Side-chain replacements in a minibinder against a 4Fe-4S dicluster protein

The target was a 4Fe-4S dicluster domain-containing protein from Bacillaceae, possibly represented here by a single domain. Its site combined a short helix with neighbouring loops and was approached by two helices of a 63-residue minibinder.

Target sequence: MKQLAFFIDVEKCIFCHSCSYACSNENQTTHKRRKVLTISNDSFIDEIHFSMSCNHCETPACMTVCSRNCIRKLRNGIVLLEAQDCNGCGKCVSVCPFQAITVDPTSKKADKCDMCYSRLQQGEQPVCVDSCIGDAIKIGNINEEYPNEYQTSLAQYSMKTITNPSTRLKYESSEKTRVWAAERGENNESTNL

Starting binder: QIRKIILIILEKISKIYEMLSYVEKYLKKIKNKKKKKKIKKKAKRIIKIILNMSLKKIYKIIN

This is the structural model for those sequences.
Amino acid sequence: MKQLAFFIDVEKCIFCHSCSYACSNENQTTHKRRKVLTISNDSFIDEIHFSMSCNHCETPACMTVCSRNCIRKLRNGIVLLEAQDCNGCGKCVSVCPFQAITVDPTSKKADKCDMCYSRLQQGEQPVCVDSCIGDAIKIGNINEEYPNEYQTSLAQYSMKTITNPSTRLKYESSEKTRVWAAERGENNESTNL
Amino acid sequence: QIRKIILIILEKISKIYEMLSYVEKYLKKIKNKKKKKKIKKKAKRIIKIILNMSLKKIYKIIN
Repeated sequence: MKQLAFFIDVEKCIFCHSCSYACSNENQTTHKRRKVLTISNDSFIDEIHFSMSCNHCETPACMTVCSRNCIRKLRNGIVLLEAQDCNGCGKCVSVCPFQAITVDPTSKKADKCDMCYSRLQQGEQPVCVDSCIGDAIKIGNINEEYPNEYQTSLAQYSMKTITNPSTRLKYESSEKTRVWAAERGENNESTNL
Repeated sequence: QIRKIILIILEKISKIYEMLSYVEKYLKKIKNKKKKKKIKKKAKRIIKIILNMSLKKIYKIIN
């Protein structure tokens, strides 16, 4: 079974928001399907930034609660929202653990990332992948082999939910953080980059 | 009407400035001239996207 997913290399994100601007332009939205998040660790590492959108879950709660059947999971794992019959009830917004769904204030219909499904059908990459200056965003199939460094959590940020999100986050500083903490005799603060 | 146009322009200039400040910092770390050129090309494309969206809004206000 195929499950397409975003693979986000957190260390490569340069915090430029190019992915968000490109996504909003491609999809002609005033809201953001894709946002750059910032999280702070405790005393051991600086702020980290990474790009997030809908996580195209294995068991999407948004699909379960939609009484208008606007949301379906495609064979390739993309969770697609087709807004034609959407009544704007907002149930999908409320149940999404990642707050990845917005009711568009203009159309009054729900909207979310579709992994640029139409571009994929034409052999193109999602615009967030193409526009990422740091090359931090990729797509792939999580049911194929992929590097162990890609995980569902980063330090205090966890994506582990009952919806089983497909997105994978690579964060070498989680491993570096453990090593750095174990070597606390070091006084070289420049390594806190 | 003119105040609305000014606010749109100021917002977009702020977004471009923030994006460029991070891109310039990143470019200082890049040694490969080919890679630098690709990054600058991507950044120029994003600037055009931000500006083009602003122009569409301004045209609607004027017309």

At the start, the binder's first helix lay mainly along the target loop from Ile14 to Cys16. Its second ran along the target helix bearing Tyr21 and Asn25, and both reached the target's Ile133. All structures and outcomes described here were computed, and none was tested experimentally. Each variant was made from the running best and compared with it.

V23L replaced a valine in the binder's first helix that only grazed the target's Ile14, Cys16 and Ile133. The variant underperformed in silico. Leucine packed against Ile133, so closer contact alone brought no benefit, perhaps because the larger side chain fitted this space less well.

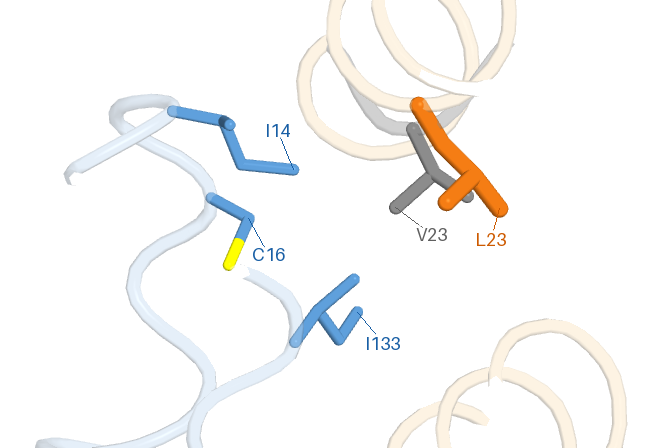
V23L beside Ile14, Cys16 and Ile133, with the old side chain in gray, the new one in orange and target residues in blue. Only one of the repeated predictions is pictured each time, with dashes for its possible hydrogen bonds; a bond that most other predictions lack is treated as absent in the text.

K15Q changed a first-helix lysine that rested on the target's Tyr21. It was predicted to strengthen binding and became the running best. Glutamine kept that contact and added a hydrogen bond to the target's Asn25, a natural partner for a neutral amide. The binder also shifted: its Lys12 bonded to Asn25, Glu18 bonded to Tyr21 and Val23 packed on Ile133, while Met19, Ile46 and Ile49 gave up some packing. The benefit may have come from this rearrangement as a whole.

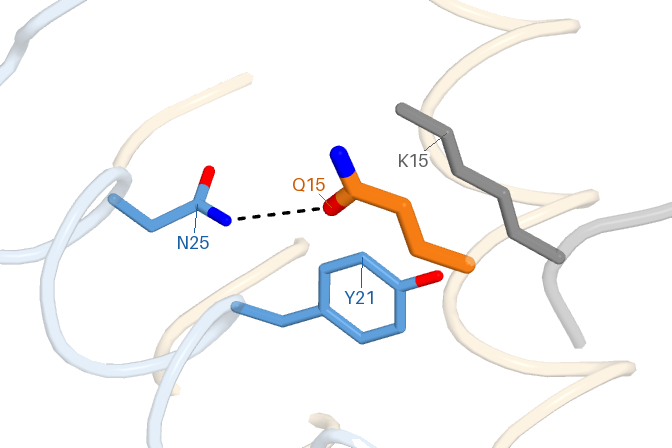
K15Q with target residues Tyr21 and Asn25.

K44R exchanged a second-helix lysine that had no stable contact with the target. This variant underperformed in silico. Arginine made no lasting contact either, but the binder moved, regaining the earlier packing and losing the hydrogen bonds from its Lys12, Gln15 and Glu18. Local contacts did not explain the movement.

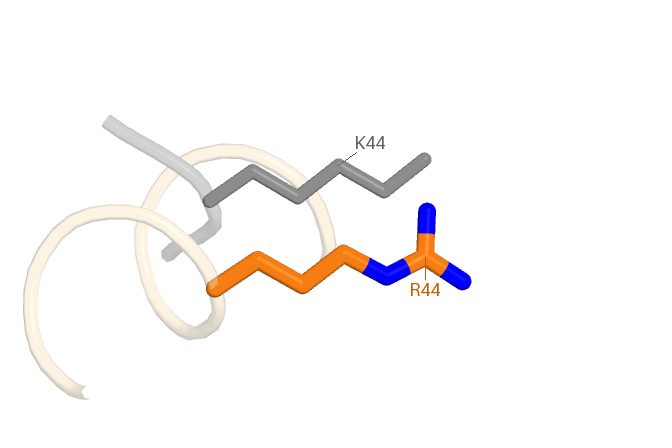
K44R, with no target residue near enough to be drawn.

Y26R replaced the first-helix tyrosine lying against the target's Ile14 and Ile133. Binding was predicted to weaken greatly, and the binder could no longer be placed reliably. A charged side chain was probably a poor partner for the two nonpolar isoleucines.

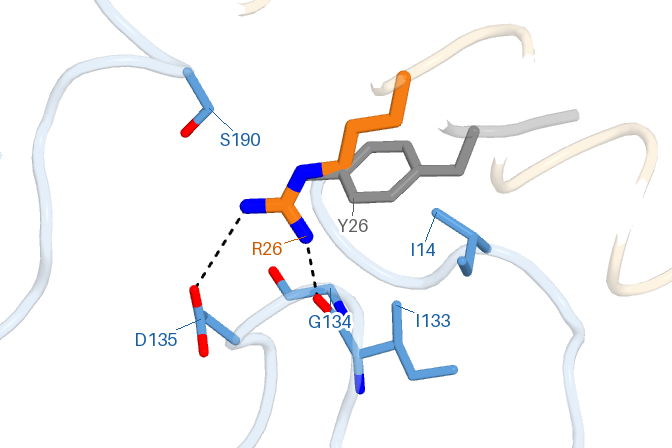
Y26R near target residues Ile14, Ile133, Gly134 and Asp135.

Y22R+I30V+K56M altered a first-helix tyrosine that contacted the target's Phe15 and Cys16, along with a loop isoleucine and a second-helix lysine that had no steady contacts. The combination outperformed in silico, and all three replacements were carried forward. Arg22 extended the packing to the target's Ile14, while Val30 and Met56 formed no persistent contacts. As the binder shifted, its Ile46 settled on Ser18 and Ile49 on Tyr21 and Asn25, and the hydrogen bonds from Lys12, Gln15 and Glu18 disappeared. Arginine's reach was a plausible contributor, but the three effects could not be separated.

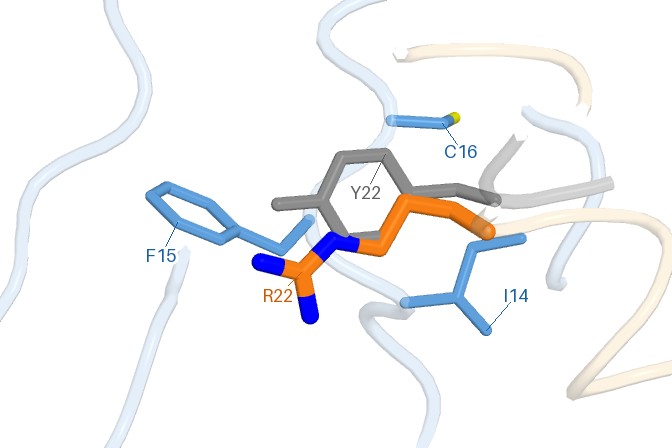
Y22R with target residues Ile14, Phe15 and Cys16.

R22F put an aromatic ring in place of the arginine spanning the target's Ile14, Phe15 and Cys16. It underperformed by a wide margin in silico. Phenylalanine touched only Phe15, and the binder's Val23 left Ile133, although Met19 picked up Cys16. A rigid ring apparently could not follow the loop as the long, flexible arginine did.

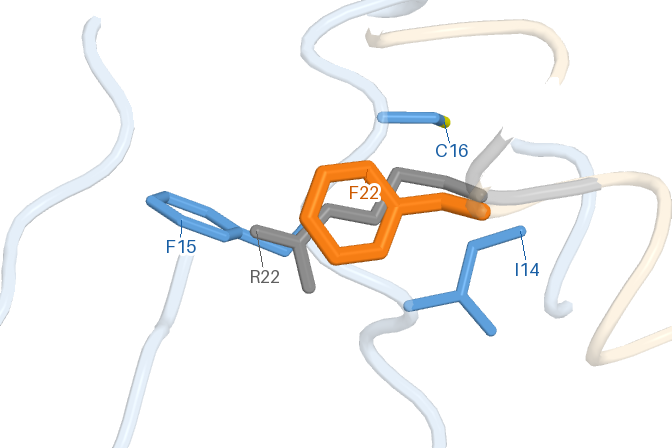
R22F with target residues Ile14, Phe15 and Cys16.

Y26L replaced the binder tyrosine that now covered the target's Ile14, Ile133 and Gly134. Predicted binding was essentially unchanged, and the tyrosine was retained. Leucine contacted Ile14 alone, while the binder's Met19 gained Cys16. Set beside the arginine result, this suggested that nonpolar character mattered more here than the ring or its hydroxyl.

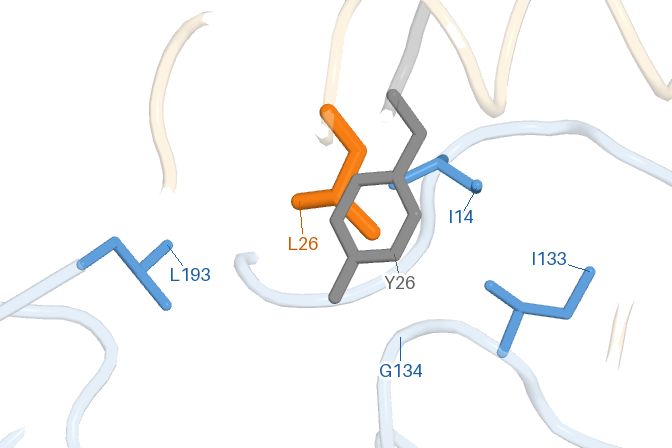
Y26L near target residues Ile14, Ile133 and Gly134.

V23I enlarged the binder valine, which by this stage packed on the target's Ile133. The replacement was predicted to weaken binding. Isoleucine kept that contact, and the binder's Met19 and Ile46 gained packing, but its Asn52 and Met53 both lost the target's Asn25. As with leucine, extra bulk seemed unhelpful, possibly because it changed how the binder sat.

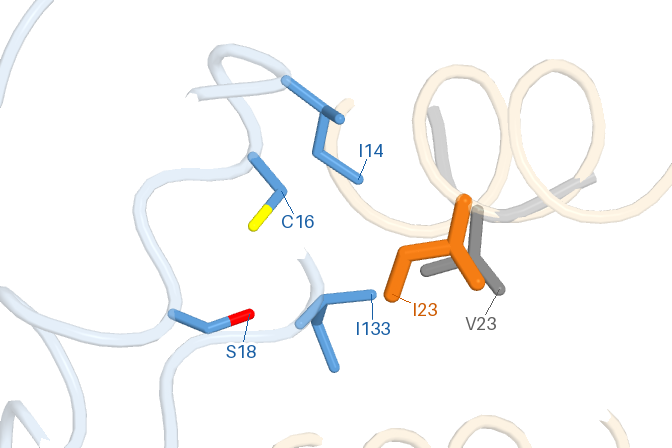
V23I among target residues Ile14, Cys16, Ser18 and Ile133.

K42M replaced a second-helix lysine that hydrogen-bonded to the backbone of the target's Cys132, packed on Ile133 and formed a salt bridge with Asp135. The variant performed about equally in silico and was not adopted. Methionine lost the polar interactions but lay against Ser131 and Ile133, and the binder's Met19 gained Cys16. The salt bridge therefore appeared dispensable when a long side chain preserved the packing.

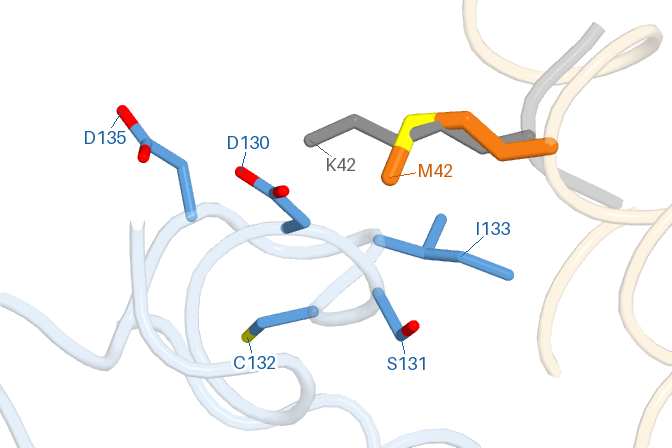
K42M beside the target stretch from Asp130 to Ile133, and Asp135.

R45W+I49Y+N52T changed three second-helix residues. Arg45 had skimmed the target's Asp130 and Ser131, Ile49 had packed on Tyr21, Ala22 and Asn25, and Asn52 had hydrogen-bonded to Asn25. Together the replacements were predicted to weaken binding sharply. Trp45 rested on Ser131, but Tyr49 only brushed the target's Ala22, Glu26 and Val127, and Thr52 had no stable partner. Losing hold of the target helix was a likely cause, though no single replacement could be blamed.

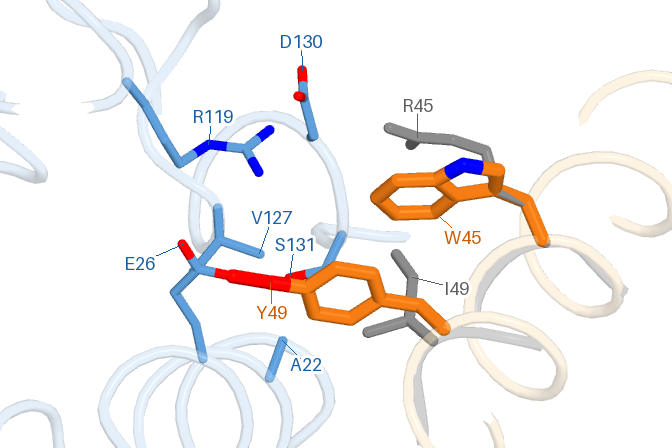
I49Y and R45W, with the old binder overlaid on the new pose, near target residues Ala22, Glu26, Val127, Asp130 and Ser131.

E18Y+I39R+I49V replaced a first-helix glutamate then lacking steady contacts, a second-helix isoleucine on the target's Ile133, and the isoleucine on Tyr21, Ala22 and Asn25. The variant underperformed heavily in silico, despite several new polar interactions. Tyr18 bonded to the backbone of the target's Phe15, Arg22 to that of Ile14, and Arg39 to that of Ile133 while also forming a salt bridge with Asp135. Val49 retained only Asn25, and the binder's Tyr26 lost Gly134. The new bonds may not have repaid the lost packing and the cost of burying polar groups.

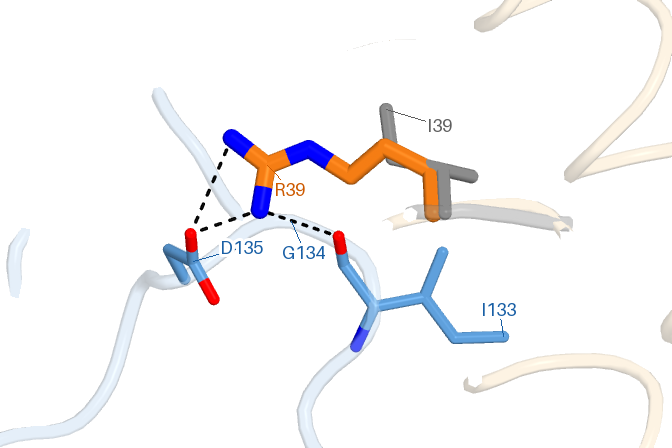
I39R, with the old binder overlaid on the new pose, beside target residues Ile133, Gly134 and Asp135.

R22K+K42N+M53E altered the binder arginine on the target's Ile14 loop, the lysine at Cys132, Ile133 and Asp135, and a second-helix methionine on Tyr21 and Asn25. A large loss of binding was predicted. Lys22 held Phe15 and Cys16, bonding to the Phe15 backbone, but missed Ile14. Asn42 made only glancing contacts, Glu53 made no steady ones, and the binder's Asn52 lost its bond to Asn25. Packing thus thinned in three places, any of which could have contributed.

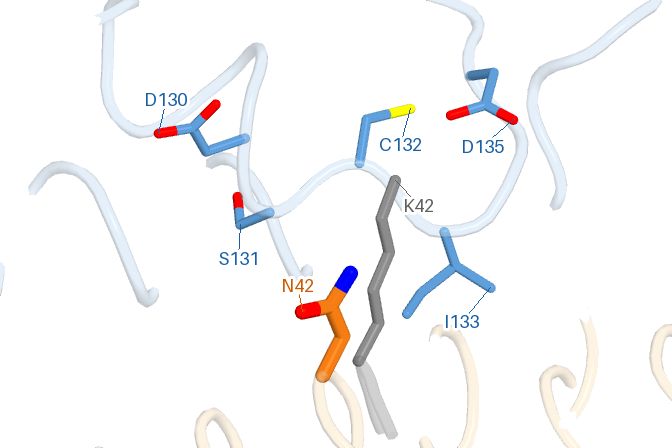
K42N beside the target stretch from Asp130 to Ile133, and Asp135.

E18D+V23I+K42E changed the binder's unengaged glutamate, its valine on the target's Ile133, and its lysine paired with Asp135. This combination underperformed in silico. In a shifted pose, Asp18 bonded to the target's Tyr21, Ile23 touched Cys16 and Ile133, and Glu42 kept only Ile133. The binder's Lys12 and Gln15 regained their bonds to Asn25, but Tyr26 lost Ile133 and Gly134, and Ile49 lost Tyr21. A negative charge near Asp135 may have been unfavorable, although V23I had already been detrimental alone.

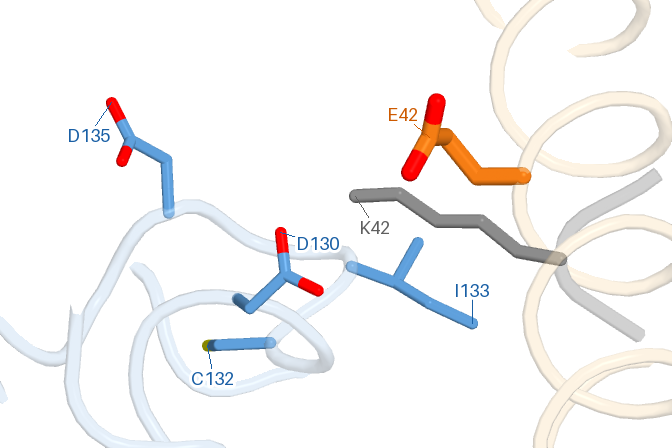
K42E with target residues Asp130, Cys132, Ile133 and Asp135.

R22E reversed the charge of the binder arginine lying along the target's Ile14, Phe15 and Cys16. It was predicted to weaken binding, though less severely than phenylalanine had. Glutamate kept Phe15 and Cys16 but missed Ile14, and the binder's Val23 again left Ile133 as Met19 gained Cys16. Of the side chains tried here, only arginine packed on Ile14, suggesting that reach mattered more than charge alone.

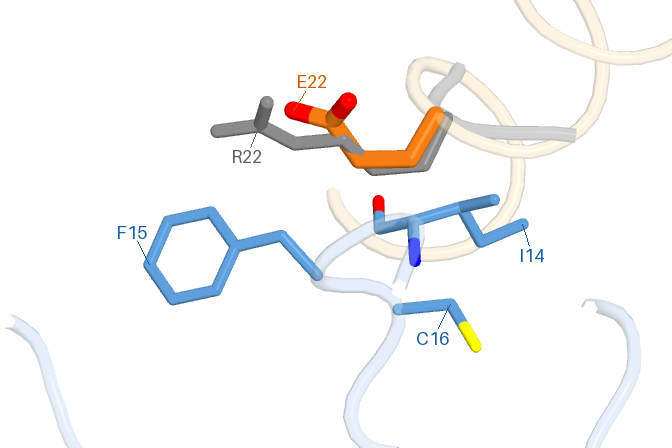
R22E with target residues Ile14, Phe15 and Cys16.

M53L replaced the binder methionine resting on the target's Tyr21 and Asn25. The variant outperformed in silico and became the running best. Leucine kept both contacts and added Ser24, while the binder's Lys42 gained Ser131 and Met56 reached Gln28. The branched, less flexible side chain probably fitted the target helix more closely and helped seat its neighbours.

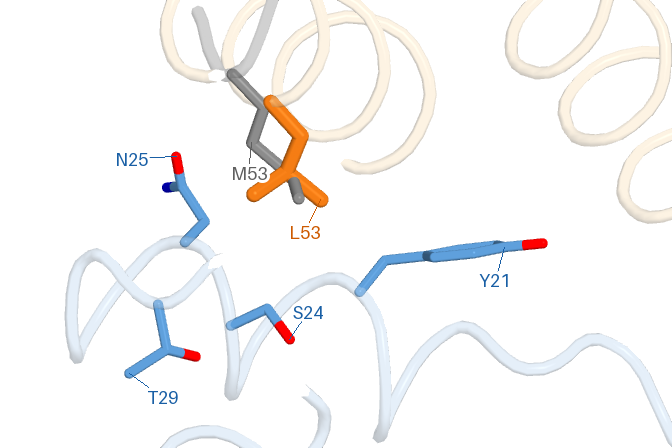
M53L with target residues Tyr21, Ser24, Asn25 and Thr29.

K25M+I39V+I49V changed a first-helix lysine without steady contacts and shortened two binder isoleucines, one on the target's Ile133 and the other on Tyr21, Ala22 and Asn25. Predicted binding stayed about the same, and the set was not kept. Met25 remained unengaged, Val39 held Ile133, and Val49 lost only Ala22. Valine thus seemed adequate at both interface positions, which hinted that the earlier failure of E18Y+I39R+I49V owed more to its other replacements.

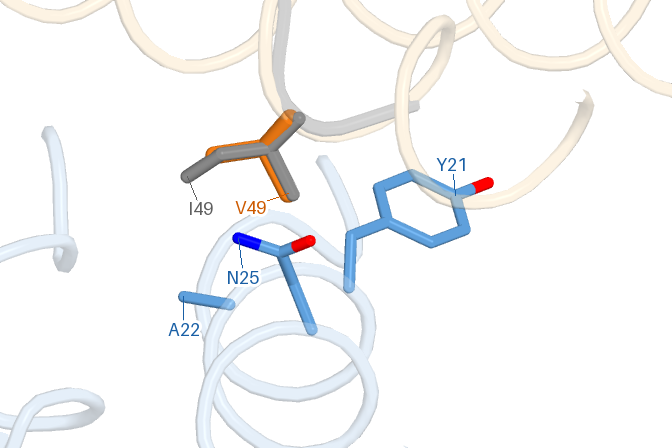
I49V with target residues Tyr21, Ala22 and Asn25.

I50W enlarged a second-helix isoleucine that packed on the target's Tyr21. It underperformed in silico. Tryptophan still touched Tyr21, but the binder's Gln15 lost that residue, Arg22 lost Cys16 and Met56 lost Gln28. The bulky ring may have crowded the area around Tyr21 and loosened contacts further away.

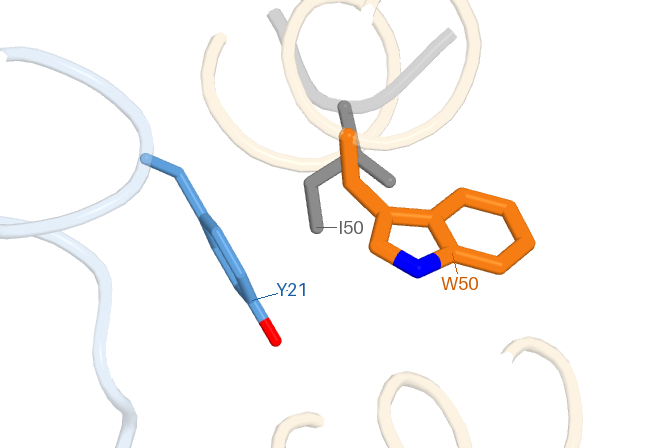
I50W with target residue Tyr21.

N32S replaced a binder loop asparagine that had no lasting contact with the target. It made no appreciable difference in silico and was not adopted. Serine was likewise unengaged, consistent with a position outside the interface.

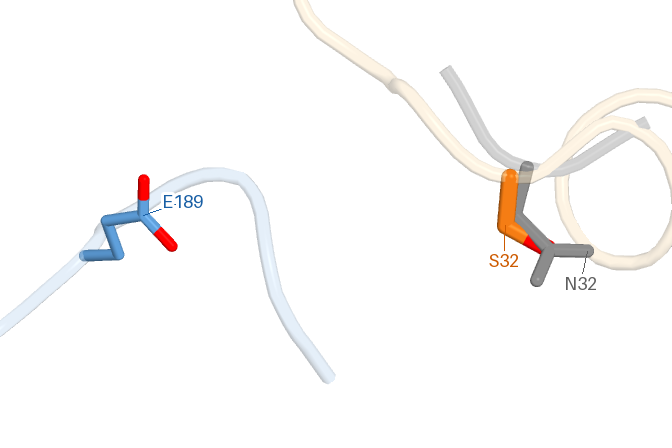
N32S with target residue Glu189.

The best design overall carried K15Q+Y22R+I30V+M53L+K56M. It far outperformed the starting binder in silico, and its interface was predicted with confidence.

Final binder: QIRKIILIILEKISQIYEMLSRVEKYLKKVKNKKKKKKIKKKAKRIIKIILNLSLMKIYKIIN

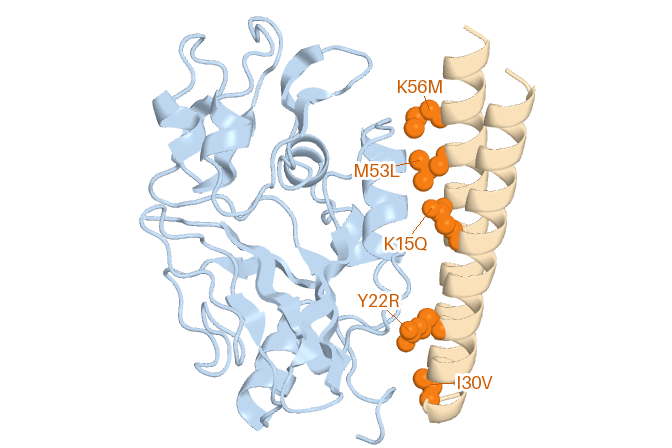
The final complex, with the target in pale blue, the binder in pale orange and side chains that differ from the start as orange spheres.

The predictions favored close, largely nonpolar packing across three parts of the target. On its helix, Tyr21 was surrounded by the binder's Gln15, Ile49, Ile50 and Leu53, with Ile46 on Ser18 and Asn52 hydrogen-bonded to Asn25. Glutamine was preferred to lysine at position 15, and medium-sized aliphatic residues suited 49, 50 and 53. Further along, the binder's Met56 lay against the target's Gln28 to Thr30, and Lys57 and Lys60 touched Thr30, although these contacts were not tested individually.

The target loop from Ile14 to Cys16 was best served by the long reach of arginine at binder position 22. Around the target's Ile133, the predictions favored a small valine at 23, a hydrophobic residue such as tyrosine or leucine at 26, isoleucine or valine at 39, and a long side chain such as lysine or methionine at 42. In the final model, the binder's Lys42 and Arg45 also hydrogen-bonded to the nearby target backbone.

The predictions disfavored extra bulk at binder positions 23 and 50, phenylalanine or glutamate at 22, arginine at 26 and, for unclear reasons, arginine at 44. Tyrosine at 49, arginine at 39, asparagine or glutamate at 42 and glutamate at 53 were also suspect, but appeared only in combinations. Added hydrogen bonds and salt bridges did not reliably improve predicted binding when existing packing was lost.